# Editing an antibody against the UPF0342 protein GCM10011391_23900

The target is GCM10011391_23900, a UPF0342 protein from Bacilli, and the binder is an antibody Fv.

Target sequence: MANLYDIAYSLEKAIRESNEYGALKTAHEAIEKDESAKQLFDSFRELQMSLQQKQMQGEQLSEDEANQANQQFQLVQQHPTISKLLVAEQHMSTVLSDVNKIIAQPLEELYTAADDNSVN

Starting heavy and light chains: VH: QVQLVQSGAEVKKPGSSVKVSCKASGGIFSNLTISWVRQAPGQGLEWMGGIIPIDGTTNYAQKFQGRVTITADESTSTAYMELSSLRSEDTAVYYCARLFYFGLVKGFFDVWGQGTMVTVSS VL: QSVLTQPPSVSGAPGQRVTISCTGGNSYLGFGGSIHWYQQLPGAAPKLLIYGGSVRQSGVPDRFSGSQSGTSASLAITGLQADDEADYYCQSGDGSGRTQFFGGGTQLTVL

Predicted complex (target, then binder):
Amino acid sequence: MANLYDIAYSLEKAIRESNEYGALKTAHEAIEKDESAKQLFDSFRELQMSLQQKQMQGEQLSEDEANQANQQFQLVQQHPTISKLLVAEQHMSTVLSDVNKIIAQPLEELYTAADDNSVN
Amino acid sequence: QVQLVQSGAEVKKPGSSVKVSCKASGGIFSNLTISWVRQAPGQGLEWMGGIIPIDGTTNYAQKFQGRVTITADESTSTAYMELSSLRSEDTAVYYCARLFYFGLVKGFFDVWGQGTMVTVSS
Amino acid sequence: QSVLTQPPSVSGAPGQRVTISCTGGNSYLGFGGSIHWYQQLPGAAPKLLIYGGSVRQSGVPDRFSGSQSGTSASLAITGLQADDEADYYCQSGDGSGRTQFFGGGTQLTVL
């Protein structure tokens, strides 16, 4: 039986060598070289974390907070460097989701058999 | 602000194709993710597919794989959806919509076109 | 393959509170996908109400609220008004980012 951790480290290496990871790394480096992009991106990331924390705690956003979030989303998607990072994150997220789905398949089969609504 | 304006209504015969356009303004077109969503009369919303214009990446719903082609023209800031081998069941309103996607929040459609009615009849 | 389940209809009197449920979003390694909510008035294109489970889009009244726990989400409408009579859809992605899917829709009737 294969050593599970050796296989996991091989997967880590494959991810580091992937085109998706390389594109994401390049996009992060581009932001780090642009001080205004870095400041906007850091603010955007802090906002994402704050929104997630409020959701987990069941807190409501004020109208001012919601307007601020919507304004930051507009700024970020209009920024050529940051919006390119968002595309790279989307591609990397797809890869990680594919890998996770493969890894989780034995558990998915175990826990979803009773909830399967498919006639397949 | 991003705005999406679609081409006008079409009447088509079974077996033919339709190509609906979606012109974007107010954003960096190459970085938008544009999806197509249809709605048959009295039915719910059905995602068909989408495109990221900067690199041409497309994704299609399994139901439409092989019949739908989504393209983008950066020079005119226009996305297109072509549906082939039309059947009467393809009669629907076709919407284009911008998918805003970021890490912690998996994509949502914040901007919608006005819709294009496609009627397939003999 | 993922299916979002919504009740086909809900109703309420003016001034009351209604909720619309959405269950069955994507889950892997403890991460669920965000549920987003749309209003479709008769004859109109859908309009984003809530994204990220609970964030209200600009211009949406605060009597609309959303909550999400895992793959279950709820849209609440308080102070129900006649012009809230519409179809409401939830939406999520498949976790990979490749595909999107909508719930079957909920018809809200204001009695």

Residues are numbered sequentially along each chain, without an antibody numbering scheme. Every structure and outcome here is computed, and none is measured.

The site is mostly helical. At the start, heavy-chain CDR-H3 lies against target F44, Q48, F73, Q77 and Q90, while CDR-H1 and CDR-H2 cover target P80, S83, V87 and H91. The light chain reaches target L51, L61 and N70 on one side, and T94, S97 and D98 on another.

Each trial edits the template, meaning the best design so far.

## Trial 1: light-chain S34P

Light-chain S34P, in CDR-L1, ranks level with the template. Neither serine nor proline makes a lasting contact with the target, though light-chain S96 picks up a contact with target T94. Proline restricts the backbone, which this loop seems to tolerate without benefit. The edit is not kept.

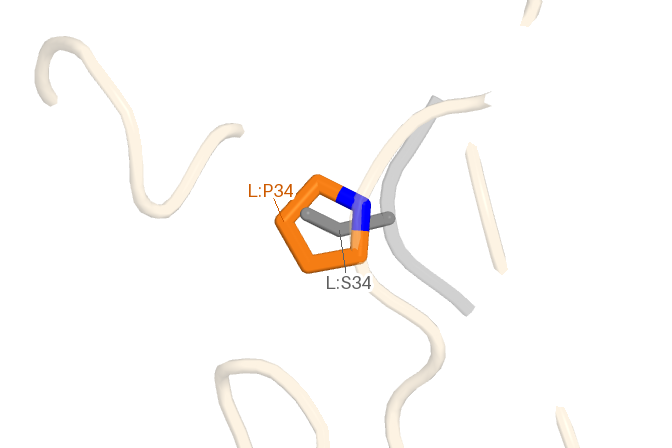
Light-chain S34P, with the old side chain gray and the new one orange; target residues, blue in these close-ups, are too distant to appear here. Throughout, dashed lines are the polar contacts of just the one model drawn; the text goes by what most predictions agree on, which may be fewer bonds.

## Trial 2: heavy-chain I52V, D55N and L104P

Heavy-chain I52V and D55N in CDR-H2, together with L104P in CDR-H3, score below the template. In the template, I52 rests against target V87, D55 hydrogen-bonds to target H91, and L104 grazes target Q48 and Q52.

The variant has no reliable pose, so its contacts cannot be read. A shorter hydrophobic side chain, a lost charge or a stiffer loop could each be responsible. All three edits are dropped.

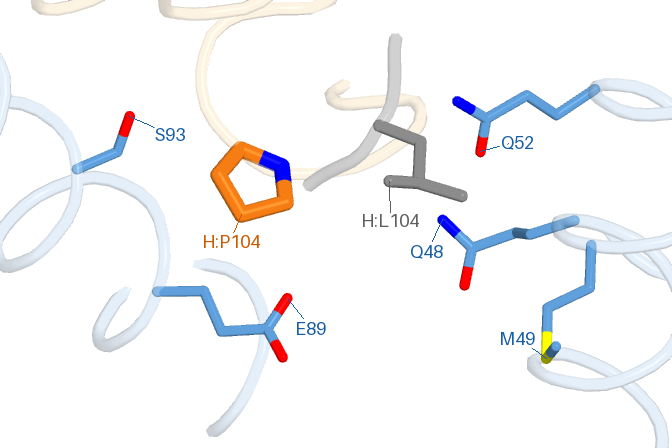
Heavy-chain L104P, laid onto the template's pose, near target Q48, M49, Q52, E89 and S93.

## Trial 3: heavy-chain N31D and F102L, light-chain Q57L

With heavy-chain N31D and F102L plus light-chain Q57L, the modelled interaction gets weaker. Before the edits, N31 in CDR-H1 hydrogen-bonds to target S83, and F102 in CDR-H3 nestles among target F44, Q48 and F73. Light-chain Q57, in CDR-L2, only brushes target N70.

The prediction finds no convincing placement for the variant. Losing an aromatic ring between two target phenylalanines is a plausible cost, but the edits cannot be separated. The template stays.

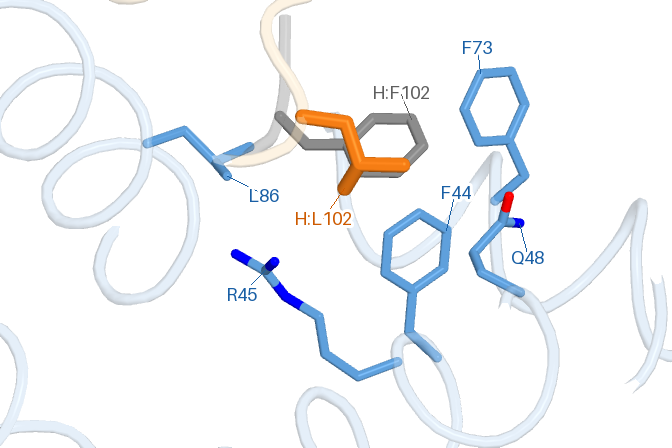
Heavy-chain F102L beside target F44, R45, Q48, F73 and L86.

## Trial 4: light-chain Y28W

Light-chain Y28W scores about the same as the template. This CDR-L1 tyrosine skims target S97 and N100, and the larger tryptophan finds no stable partner. Light-chain L29 and S58 also lose their contacts with target N100 and N70, which suggests that these contribute little. Tyrosine stays.

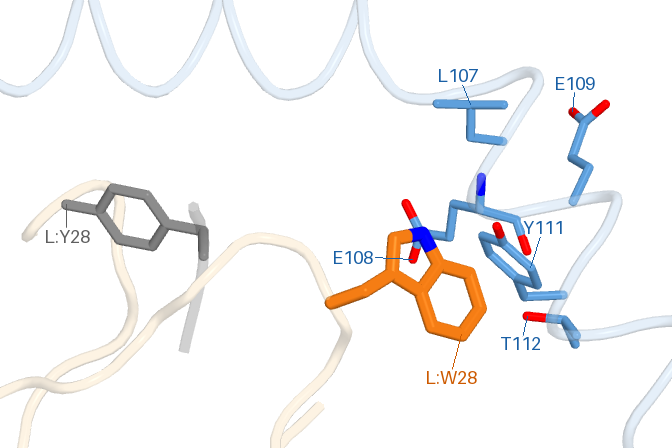
Light-chain Y28W, with the old binder laid onto the new pose, near target L107, E108, E109, Y111 and T112.

## Trial 5: light-chain R98A

Light-chain R98A, in CDR-L3, leaves the ranking essentially unchanged. The arginine lies against target T94 and forms a salt bridge with target D98. Alanine gives up both, and its backbone hydrogen-bonds to target S93 as the pose shifts.

Other contacts rearrange too: heavy-chain I52 reaches target Q90, while heavy-chain I28 leaves target P80. The salt bridge may be worth little, or the new contacts may offset its loss. The edit is not carried forward.

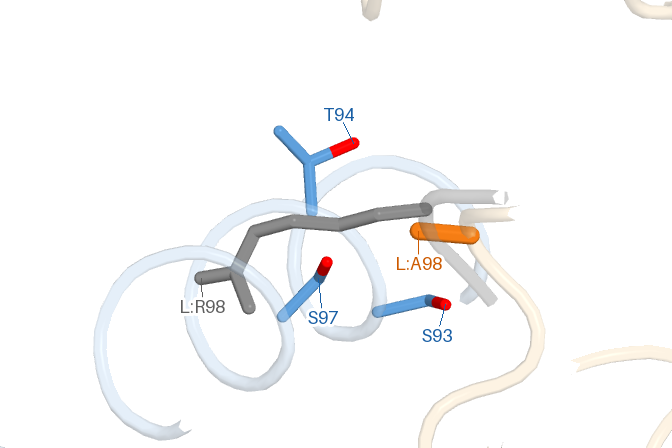
Light-chain R98A, with the old binder laid onto the new pose, near target S93, T94 and S97.

## Trial 6: heavy-chain G26H

After heavy-chain G26H, the modelled interaction is about as strong as before. The CDR-H1 glycine sits at the fringe of the site by target Q78, and histidine holds no persistent contact. Heavy-chain N31 gains a hydrogen bond to the backbone of target P80, to no evident advantage. Glycine remains.

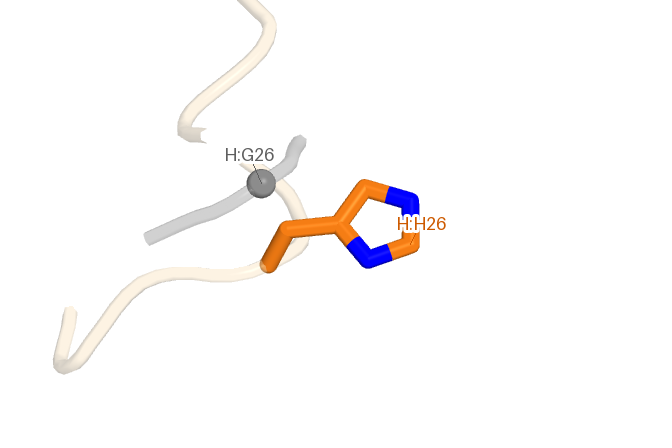
Heavy-chain G26H, with no target residue near enough to draw.

## Trial 7: heavy-chain T33Q

Heavy-chain T33Q ranks higher than the template. The short CDR-H1 threonine hardly reaches target Q90, whereas glutamine hydrogen-bonds to it. Extra length and an amide that can both donate and accept hydrogen bonds probably explain the gain.

Heavy-chain F102 also adds a contact with target L86, while light-chain L29 and S58 lose theirs with target N100 and N70. This design becomes the template.

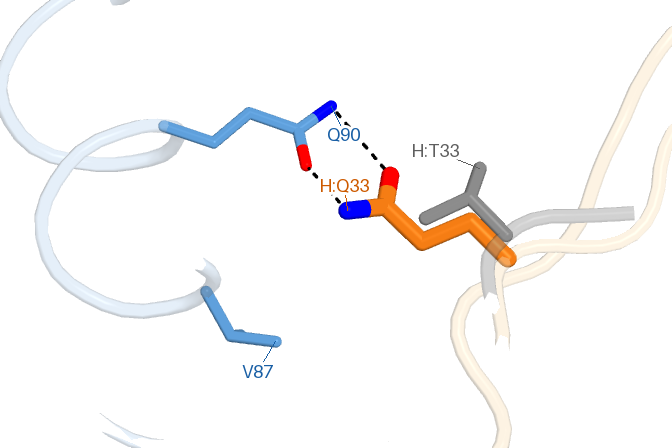
Heavy-chain T33Q with target V87 and Q90.

## Trial 8: heavy-chain L104Y

Heavy-chain L104Y makes the modelled interaction much stronger. Leucine at this CDR-H3 position only glances off target Q48 and Q52, but tyrosine settles against target L51, Q52 and Q55.

A broad ring with a polar tip suits a surface that mixes leucine with glutamines, and the added packing seems to outweigh a lost hydrogen bond between heavy-chain K106 and target S93. Y104 joins Q33 in the template.

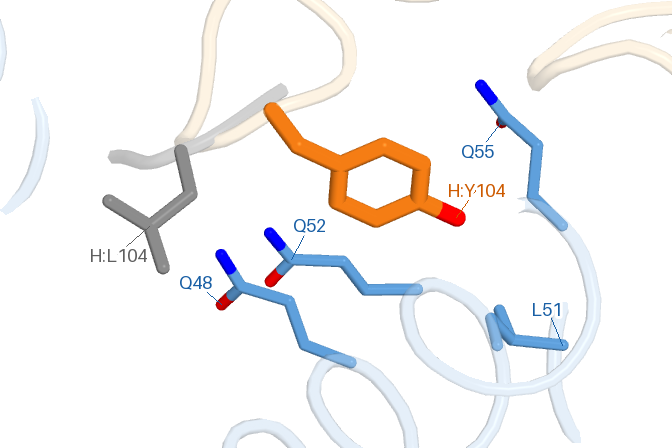
Heavy-chain L104Y against target Q48, L51, Q52 and Q55.

## Trial 9: heavy-chain F102N

Heavy-chain F102N scores far below the template. The phenylalanine fills a largely hydrophobic space bounded by target F44, Q48, F73 and L86. With the small, polar asparagine, no dependable pose emerges. In this version of the loop, the lost packing apparently goes uncompensated. The template is unchanged.

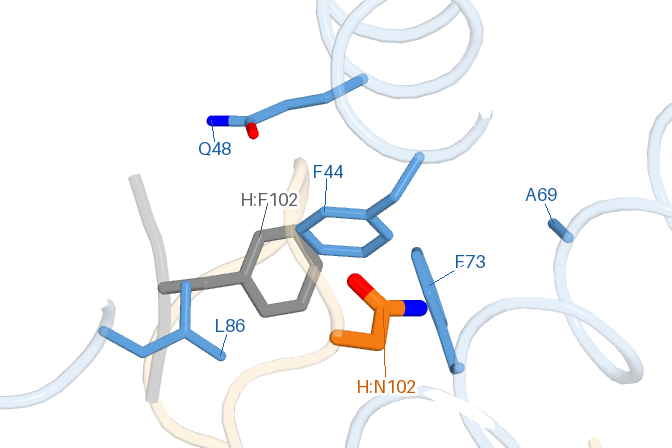
Heavy-chain F102N, laid onto the template's pose, among target F44, Q48, A69, F73 and L86.

## Trial 10: heavy-chain F102N and G103V, light-chain Q57L

Heavy-chain F102N and G103V, combined with light-chain Q57L, rank far higher than the template. N102 keeps contact with target F44 and hydrogen-bonds to target Q48, giving up the ring's contacts with target F73 and L86. Where G103 merely brushed target Q48, valine leans on target E89. Light-chain L57 stays as marginal to target N70 as the glutamine was.

The rest of CDR-H3 adjusts. Heavy-chain F100 gains target F44, and Y104 trades target L51 for packing and a hydrogen bond with target R45. Light-chain V55 loses target L61.

Since F102N alone ranks much lower, its effect depends on the accompanying edits. Valine may brace the loop in a shape that suits asparagine, but no variant separates G103V from Q57L. All three edits are carried forward.

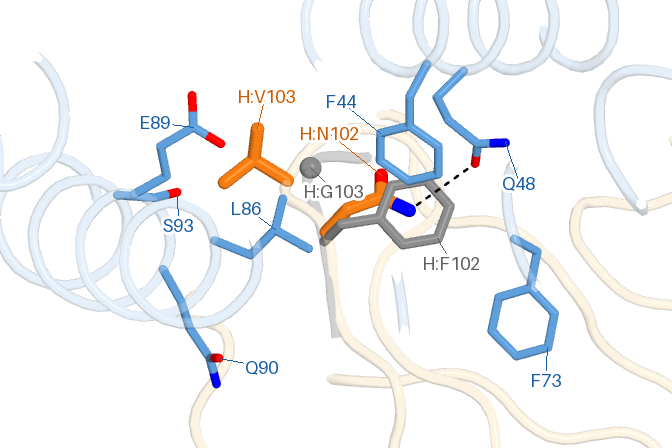
Heavy-chain F102N and G103V with target F44, Q48, F73, L86, E89, Q90 and S93.

## Trial 11: light-chain S96T

Light-chain S96T ranks alongside the template. Both residues at this CDR-L3 position hydrogen-bond to target T94 through the backbone, so an extra methyl group is expected to matter little. New contacts from heavy-chain V2 to target Q78 and light-chain G97 to target Q90 bring no clear gain. Serine stays.

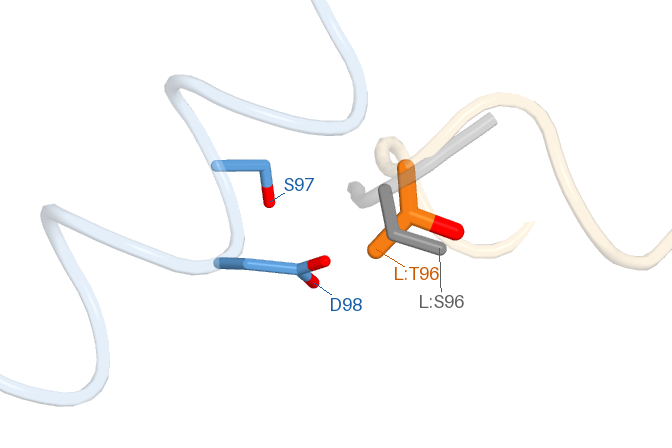
Light-chain S96T near target S97 and D98.

## Trial 12: light-chain R56N

With light-chain R56N, in CDR-L2, the modelled interaction holds steady. The hydrogen bond to target N70 comes from the backbone and survives the swap. Heavy-chain V2 meets target Q78, while light-chain D62 comes close to the like-charged target E63, so small effects may cancel. The edit is set aside.

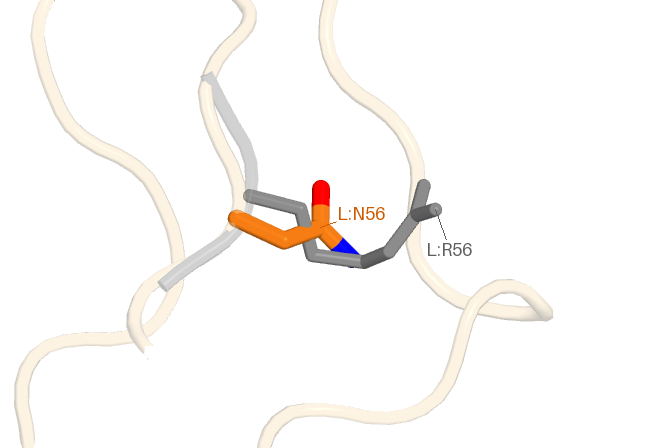
Light-chain R56N, with no target residue within drawing range.

## Trial 13: light-chain Y51L

Light-chain Y51L ranks much lower than the template. This framework tyrosine hydrogen-bonds to target N70. Leucine makes contact with target F73 but has no hydroxyl to preserve that bond.

The changes spread: heavy-chain N102 loses its hydrogen bond to target Q48, and heavy-chain I28 and V105 leave target P80 and L51. Light-chain Y28 gains target L107 and Y111, evidently too little to compensate. The tyrosine probably helps seat the whole antibody, and it stays.

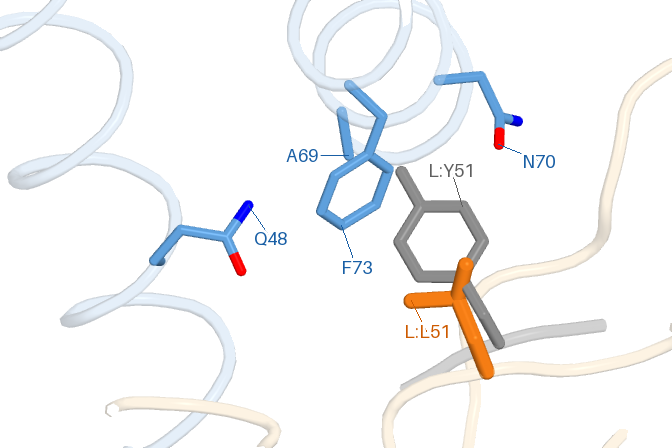
Light-chain Y51L beside target Q48, A69, N70 and F73.

## Trial 14: heavy-chain Y101H

Heavy-chain Y101H scores well below the template, by a large margin. Both rings at this CDR-H3 position lie against target Q90, and the only contact lost is a backbone hydrogen bond from light-chain G32 to target Q55. The contacts do not explain so large a drop, though the bigger tyrosine may support the loop better. The edit is discarded.

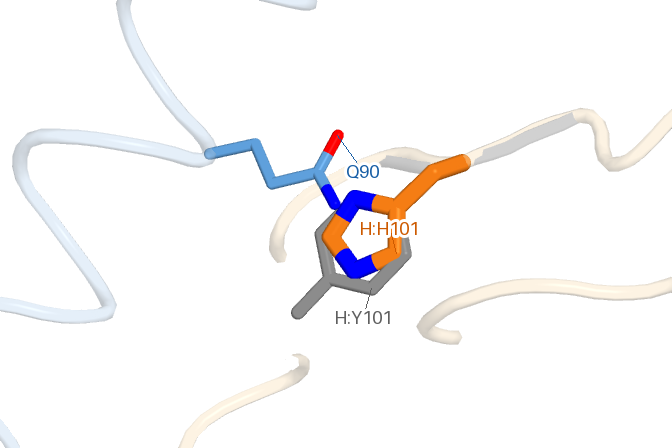
Heavy-chain Y101H next to target Q90.

## The final design

The best design comes from trial 10 and carries heavy-chain T33Q, F102N, G103V and L104Y with light-chain Q57L. It ranks far above the start, and its interface is predicted with confidence.

Final sequences: VH: QVQLVQSGAEVKKPGSSVKVSCKASGGIFSNLQISWVRQAPGQGLEWMGGIIPIDGTTNYAQKFQGRVTITADESTSTAYMELSSLRSEDTAVYYCARLFYNVYVKGFFDVWGQGTMVTVSS VL: QSVLTQPPSVSGAPGQRVTISCTGGNSYLGFGGSIHWYQQLPGAAPKLLIYGGSVRLSGVPDRFSGSQSGTSASLAITGLQADDEADYYCQSGDGSGRTQFFGGGTQLTVL

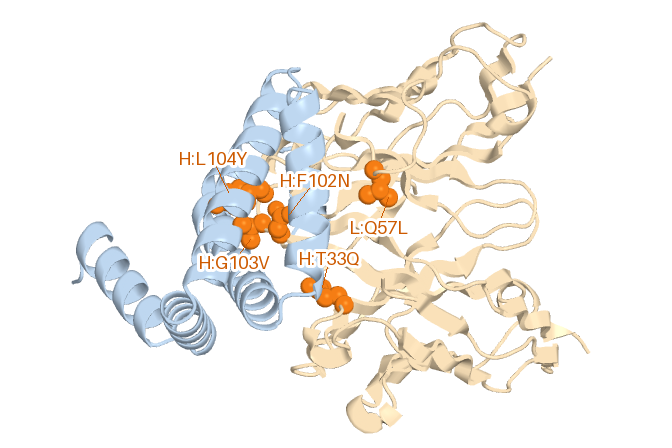
The final complex, with the target pale blue, the binder pale orange and side chains that differ from the start shown as orange spheres.

## What this target wants from a binder

The predictions favor an interface centred on CDR-H3. Heavy-chain F100, never edited, covers the largely hydrophobic patch of target F44, F73, V76, Q77 and L86. Tyrosine is preferred over leucine at heavy-chain 104, facing target R45, Q48, M49 and Q52, and over histidine at heavy-chain 101, facing target Q90.

Around that core, the models favor side chains that reach the target's amides: heavy-chain Q33 for target Q90 and light-chain Y51 for target N70. Heavy-chain 102 does well as phenylalanine, while asparagine, bonding to target Q48, is favored only in the company of heavy-chain V103 and light-chain L57.

The predictions argue against making heavy-chain F102N alone, shrinking the tyrosines at light-chain 51 and heavy-chain 101, or using the combinations from trials 2 and 3. They show little to gain from the edits tried at fringe positions, at backbone-mediated contacts or at the salt bridge to target D98.